Interviewer: An isoleucine on one helix of our target, a KaiC-like domain-containing protein from Halobacteriaceae, sits ringed by the side chains of a 69-residue minibinder.

The target is: MPESATEQLNDLPAGTQVLAEAPPHGSVLDALPERAFDNLLLVRTSASPTRTERDLRERGVDPSRVGVIPVTGSSVRYDGPLWVSERVSPSDLTGLSIQYSNALQYVREGGWVVFDNLSTLYMYADAERLYRLVSTLTRATGDAGATGVYVVASGVMQSEDYSQLRGVTTHHVEL

The starting binder is: SLENETPEELEARVRRRLRRLGLDASEEIPEAFLPYVRYNPDLSDADFRRAFFVLRKQARKQRARLAAQ

The predicted pose of the binder on its target:
Amino acid sequence: MPESATEQLNDLPAGTQVLAEAPPHGSVLDALPERAFDNLLLVRTSASPTRTERDLRERGVDPSRVGVIPVTGSSVRYDGPLWVSERVSPSDLTGLSIQYSNALQYVREGGWVVFDNLSTLYMYADAERLYRLVSTLTRATGDAGATGVYVVASGVMQSEDYSQLRGVTTHHVEL
Amino acid sequence: SLENETPEELEARVRRRLRRLGLDASEEIPEAFLPYVRYNPDLSDADFRRAFFVLRKQARKQRARLAAQ
Repeated sequence: MPESATEQLNDLPAGTQVLAEAPPHGSVLDALPERAFDNLLLVRTSASPTRTERDLRERGVDPSRVGVIPVTGSSVRYDGPLWVSERVSPSDLTGLSIQYSNALQYVREGGWVVFDNLSTLYMYADAERLYRLVSTLTRATGDAGATGVYVVASGVMQSEDYSQLRGVTTHHVEL
Repeated sequence: SLENETPEELEARVRRRLRRLGLDASEEIPEAFLPYVRYNPDLSDADFRRAFFVLRKQARKQRARLAAQ
């Protein structure tokens, strides 16, 4: 019997970098082991900070333990308990890497970083720039002793581009 | 190489580049800037400057927030 995505993620040592493939209705938040929410940084292309707070509360998670980097072309207004970085345009991969470095200083060894999702960036940047970004993020996150989960939507990426991302991660999970 | 550089060597290299670019290397380097440079070894001068100013602004904002408590 195959393990669930949650069981697979729960078994990983701290510092593991995971490429996660999500079906159209999958939510990475549903797949995370409970301990991931103790110290979590979310890079979110998929939901606003307000929606993220709601998603967390619906799962019984204290939003004050969670940080968000909002990746969106729209202005962001938020006045709640999440830690929220300056927003980053999905076309600005350099700005994303800068905000990520800032936010990562608040992720302790044993903490988690979840990138939800890379598919949005794939639409804005060429595959080589995306690969270089993910290579940088996985190294920085792994050296911090944090588990990284990088989500791609099923069927969005060309197989050779997906294969390159598998090369900079050590574990691969279907959500 | 990233693996062979001590924290002291990284900081010295960063301070040399700040000086070469005409930036004030005597100020405290933002805490997140050294790791940023470490994991982005091929930064253009423009991206190096941008990262320095953005991270300095974030550090100053955080410091001001803590002082208000």

How do they meet?

Designer: That isoleucine is the target's I98. Around it lie Y36 from the binder's second helix and R50, A51, V54 and L55 from its third. Binder R50 and K61 form salt bridges with target D92 and E86, while binder Y39 reaches the target helix bearing D143. Every structure and outcome here comes from prediction, not measurement.

Interviewer: What does R50L do?

Designer: It is predicted to impair binding severely. Arginine pairs with target D92 while resting against I98, and with leucine no reliable bound arrangement emerges. Leucine is hydrophobic but uncharged, so the missing salt bridge is a likely cause.

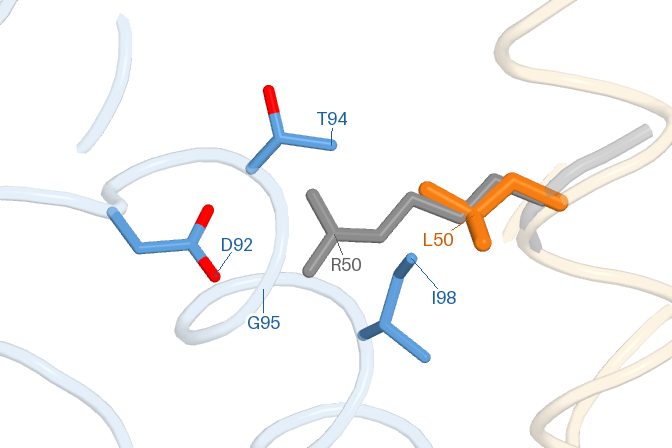
R50L, with the old side chain in gray, the new in orange, and target D92, T94, G95 and I98 in blue. Each close-up shows one of several predicted models, with close polar atoms joined by dashes; the description keeps to bonds found in a majority of the models.

Interviewer: And E31P, in the loop before the second helix?

Designer: Predicted binding is improved, and this mutant becomes the current lead. Both residues only graze target Q105, so contacts don't explain the gain. Proline may stiffen the loop in a useful shape.

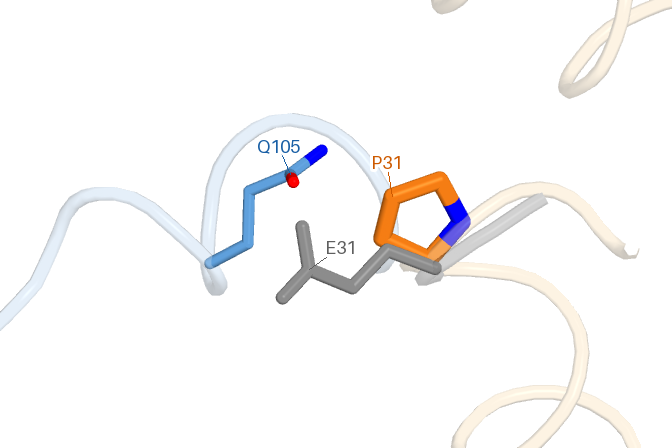
E31P beside target Q105.

Interviewer: What about V54F/L55Y, in the third helix?

Designer: The pair is predicted to destabilize the complex greatly. V54 and L55 both lie against target I98, with L55 also meeting N102, and the mutant has no convincing docked position. Two aromatic rings may crowd this patch, though their effects can't be separated.

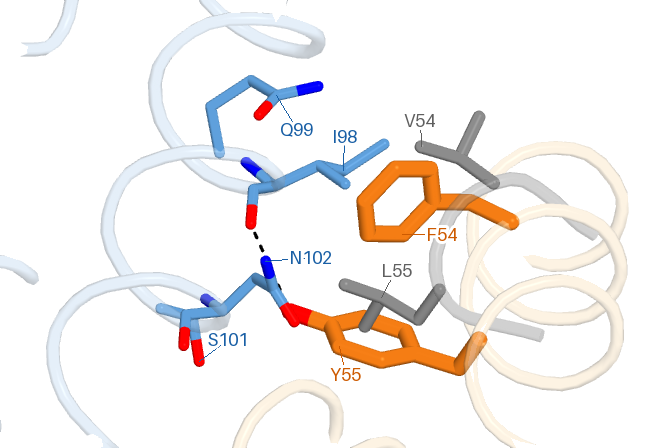
V54F/L55Y with target I98, Q99, S101 and N102.

Interviewer: How does A32G fare, in the second helix?

Designer: It is predicted to bind much more weakly. Alanine's backbone hydrogen-bonds to target S101, whereas glycine merely brushes that area. Binder Y36 and Y39 also lose hydrogen bonds to S97 and T136, and Q58 shifts from target N102 toward E86 and Q99. Flexible glycine may loosen the helix.

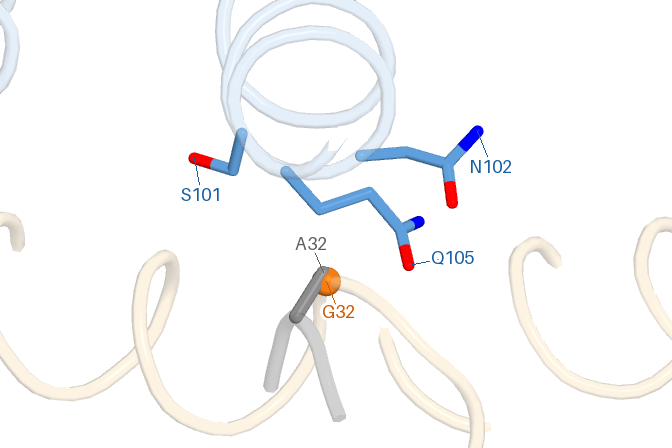
A32G near target S101, N102 and Q105.

Interviewer: What happens with L55S?

Designer: Predicted binding is sharply reduced, and the binder can no longer be placed with confidence. Serine is probably too small and polar to cover target I98 and N102 as leucine does.

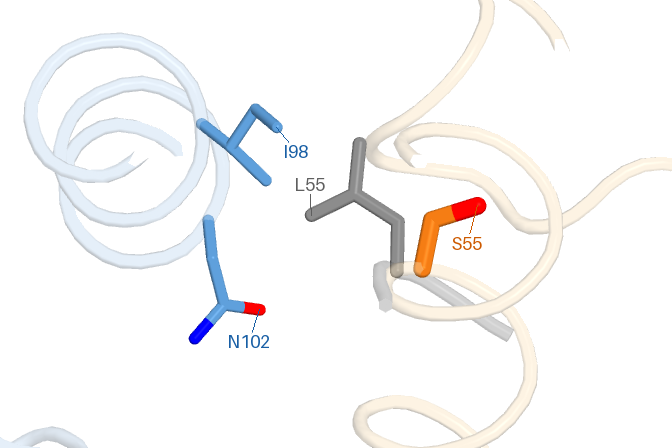
L55S overlaid on the earlier design's pose, with target I98 and N102.

Interviewer: And D47K/L55E, both in the third helix?

Designer: Together they are predicted to impair binding heavily. D47 hardly reaches target T94, while L55 sits against I98 and N102, and the mutant finds no clear binding mode. A charge beside that isoleucine is my main suspect, but the swaps aren't isolated.

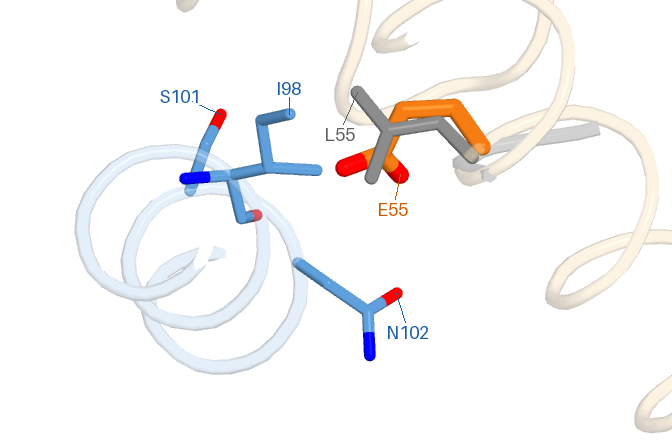
L55E overlaid on the earlier design's pose, with target I98, S101 and N102.

Interviewer: What does L55F give?

Designer: This mutant is predicted to bind far more weakly. Phenylalanine keeps leucine's contacts with target I98 and N102 and adds S101, and binder D47 settles against T94. However, A32 loses its backbone hydrogen bond to S101. The ring may nudge the second helix aside, so extra contact need not mean a better fit.

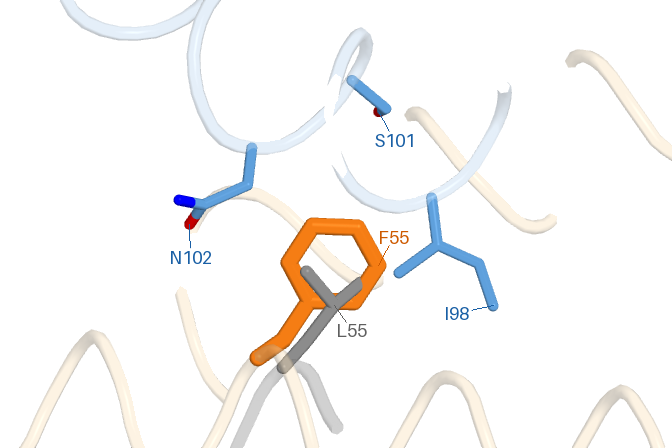
L55F with target I98, S101 and N102.

Interviewer: How about Y36T/Y39K, in the second helix?

Designer: They are predicted to destabilize the complex badly, leaving no dependable pose. Y36 normally hydrogen-bonds to target S97 and leans on I98, while Y39 lies across R139, A140 and D143. Both rings vanish, and lysine might be repelled by R139, but either swap could be responsible.

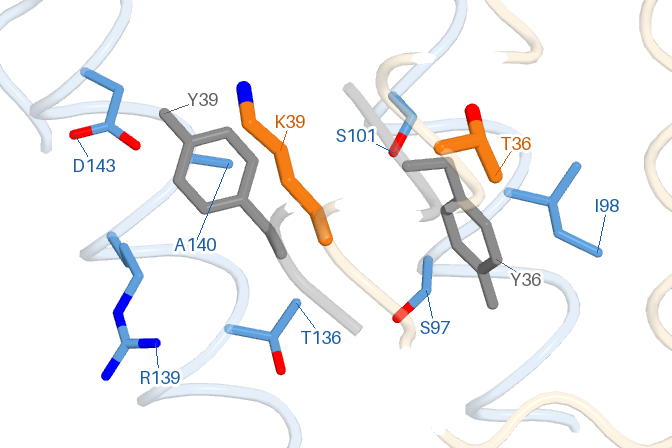
Y36T/Y39K with target residues including S97, I98, R139 and D143.

Interviewer: And Y36S/R50Q?

Designer: Predicted binding is greatly reduced, and the docking becomes uncertain. Both original residues flank target I98. Serine offers little surface there, and neutral glutamine cannot form a salt bridge with D92. The latter echoes R50L, although serine's share is unknown.

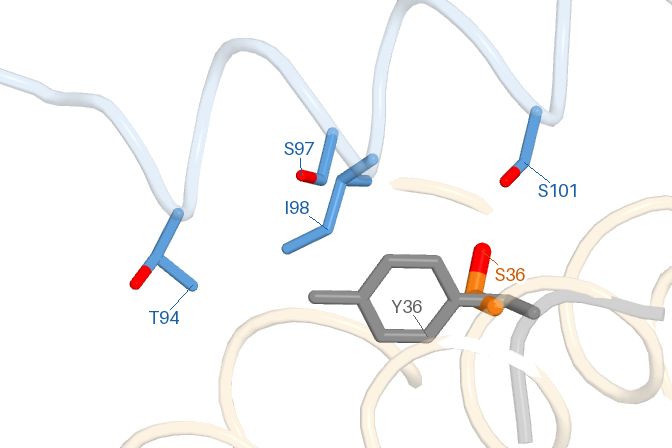
Y36S with target T94, S97, I98 and S101.

Interviewer: What does Y36E do?

Designer: Predicted binding is essentially unchanged, so the current lead keeps tyrosine. Glutamate preserves the hydrogen bond to target S97 and contact with I98, but lets go of S101. Meanwhile binder A32 nestles against S101 and N102, and N40 gains a hydrogen bond to S97, perhaps compensating. Position 36 apparently can do without a ring.

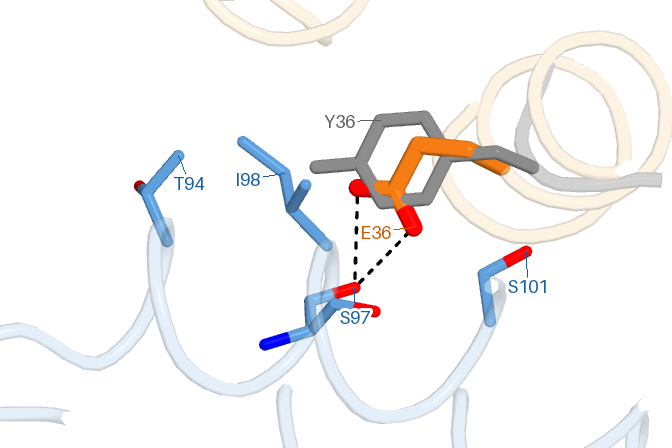
Y36E with target T94, S97, I98 and S101.

Interviewer: What about Y36T/D47R?

Designer: The combination is predicted to impair binding drastically, with no trustworthy bound structure. Short, branched threonine suits helices poorly and may not reach target S97 and I98 as tyrosine does. Yet D47R reverses a charge near target T94 and could also contribute.

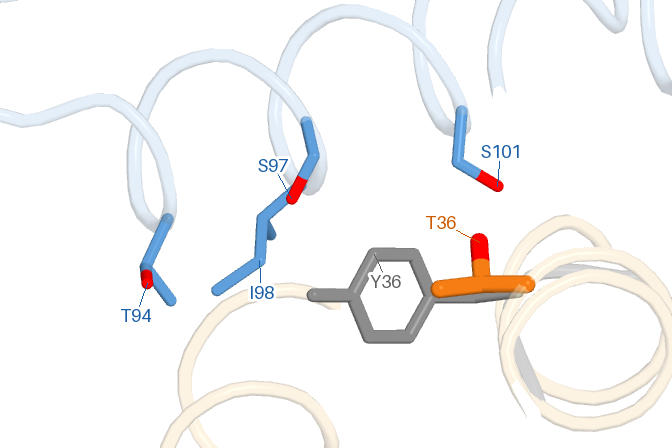
Y36T overlaid on the earlier design's pose, with target T94, S97, I98 and S101.

Interviewer: And Q62M, further along the third helix?

Designer: It is predicted to stabilize the complex and joins E31P in the current lead. Glutamine skims target Y106, and methionine skims both Y106 and W83, while binder Y39 loses its backbone hydrogen bond to R139. Such faint new contact leaves the gain unexplained.

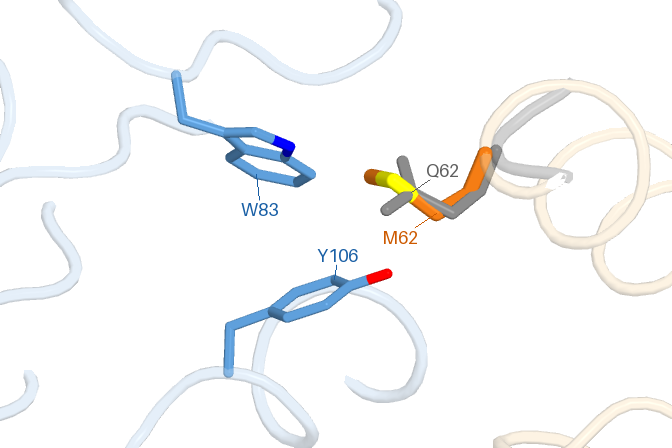
Q62M near target W83 and Y106.

Interviewer: How does A32G/Y36W compare?

Designer: It is predicted to bind much more weakly than the current lead. The contacts don't show why: glycine retains the backbone bond to target S101, and tryptophan reproduces tyrosine's interactions with S97, I98 and S101. Since A32G alone is costly, helix flexibility is plausible, but tryptophan isn't cleared.

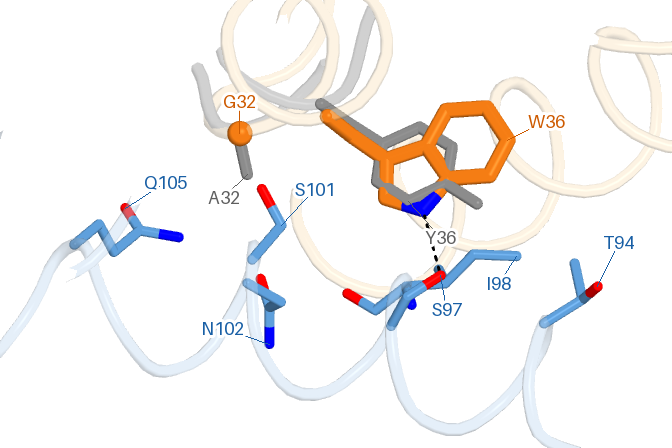
A32G/Y36W with target residues including S97, I98, S101 and Q105.

Interviewer: What comes of Y39P?

Designer: Predicted binding is steeply reduced. Proline touches target T136, R139 and A140, but gives up tyrosine's hydrogen bonds to D143 and T136. New bonds from binder Y36 to S101 and N40 to T136 seem not to compensate. Lacking a backbone amide hydrogen, proline may also distort the helix.

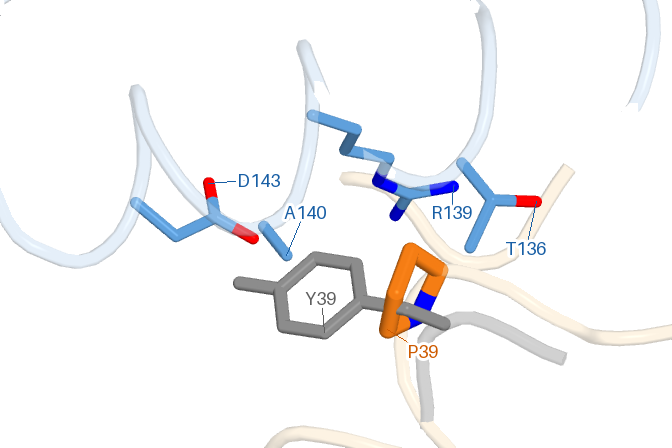
Y39P with target T136, R139, A140 and D143.

Interviewer: And A51R?

Designer: That swap is predicted to destabilize the complex severely. Alanine's methyl group sits directly against target I98, and with arginine the binder has no credible placement. There is probably no room for a long, charged side chain.

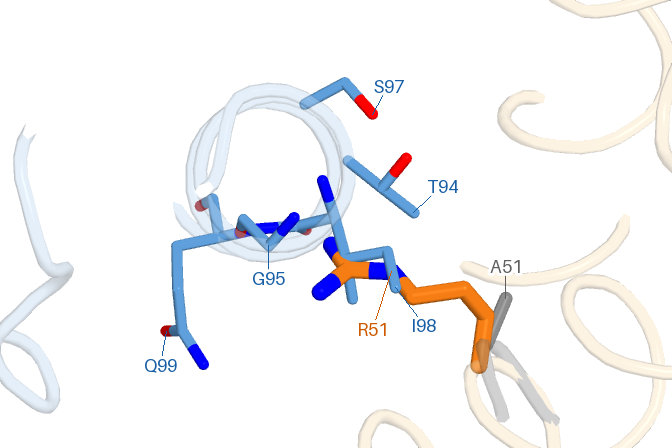
A51R overlaid on the earlier design's pose, with target T94, G95, S97, I98 and Q99.

Interviewer: What does R50Y do?

Designer: It is predicted to impair binding greatly. Tyrosine still rests on target I98, but the salt bridge to D92 is gone. Taken with R50L, this suggests that packing cannot substitute for the positive charge.

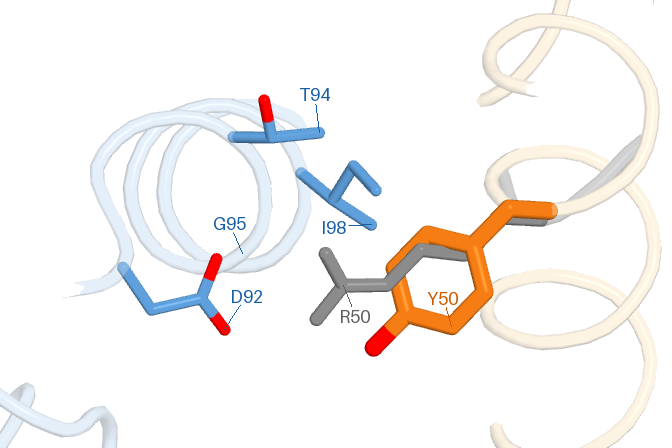
R50Y with target D92, T94, G95 and I98.

Interviewer: How about Q58E/M62E, in the third helix?

Designer: This mutant is predicted to bind more tightly and becomes the current lead. E58 keeps glutamine's contact with target N102, though it lies near the likewise negative E86. E62 just brushes Y106 and leaves W83, and binder Y39 regains its backbone bond to R139. These contacts don't clearly explain the gain. The glutamates might steady their own helix, which is rich in arginine and lysine, but neither can be credited alone.

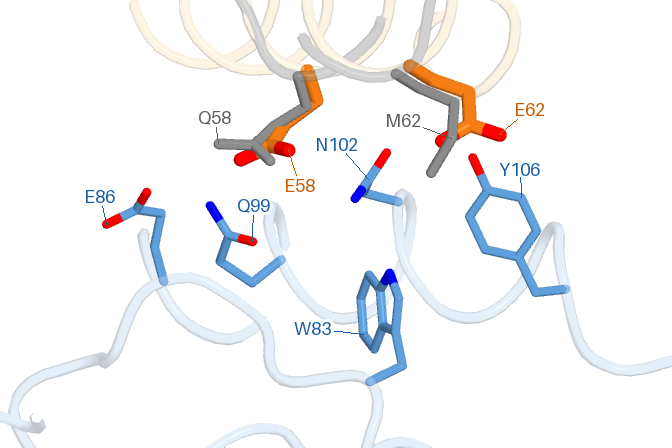
Q58E/M62E with target W83, E86, Q99, N102 and Y106.

Interviewer: Which design comes out best overall?

Designer: The one carrying E31P/Q58E/Q62E relative to the start. It is predicted to bind far more tightly than the starting binder, with a confidently modelled interface.

Its sequence is: SLENETPEELEARVRRRLRRLGLDASEEIPPAFLPYVRYNPDLSDADFRRAFFVLRKEARKERARLAAQ

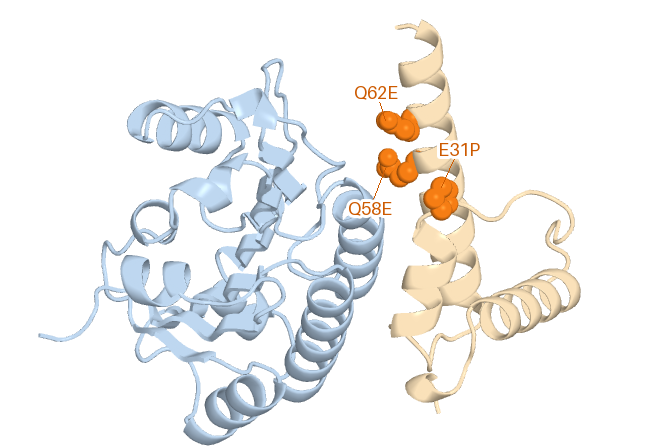
The whole final complex, with the target in pale blue, the binder in pale orange and side chains that differ from the start as orange spheres.

Interviewer: So what does this target want from a binder?

Designer: The predictions favor a snug hydrophobic collar around target I98, with a small alanine at binder position 51, valine at 54 and leucine at 55, although V54 is never changed alone. Around that they favor polar anchors: R50 for target D92, Y39 for the patch from T136 to D143, and A32 with its backbone bond to S101. Position 36 accepts tyrosine or glutamate, both of which hydrogen-bond to S97 while touching I98. K61 keeps its salt bridge to target E86, but no swap tests it.

The predicted gains come at the binder's margins, from proline at loop position 31 and glutamates together at 58 and 62. The predictions argue against glycine at 32, proline at 39, losing the charge at 50, arginine at 51, and either a small polar residue or an aromatic ring at 55.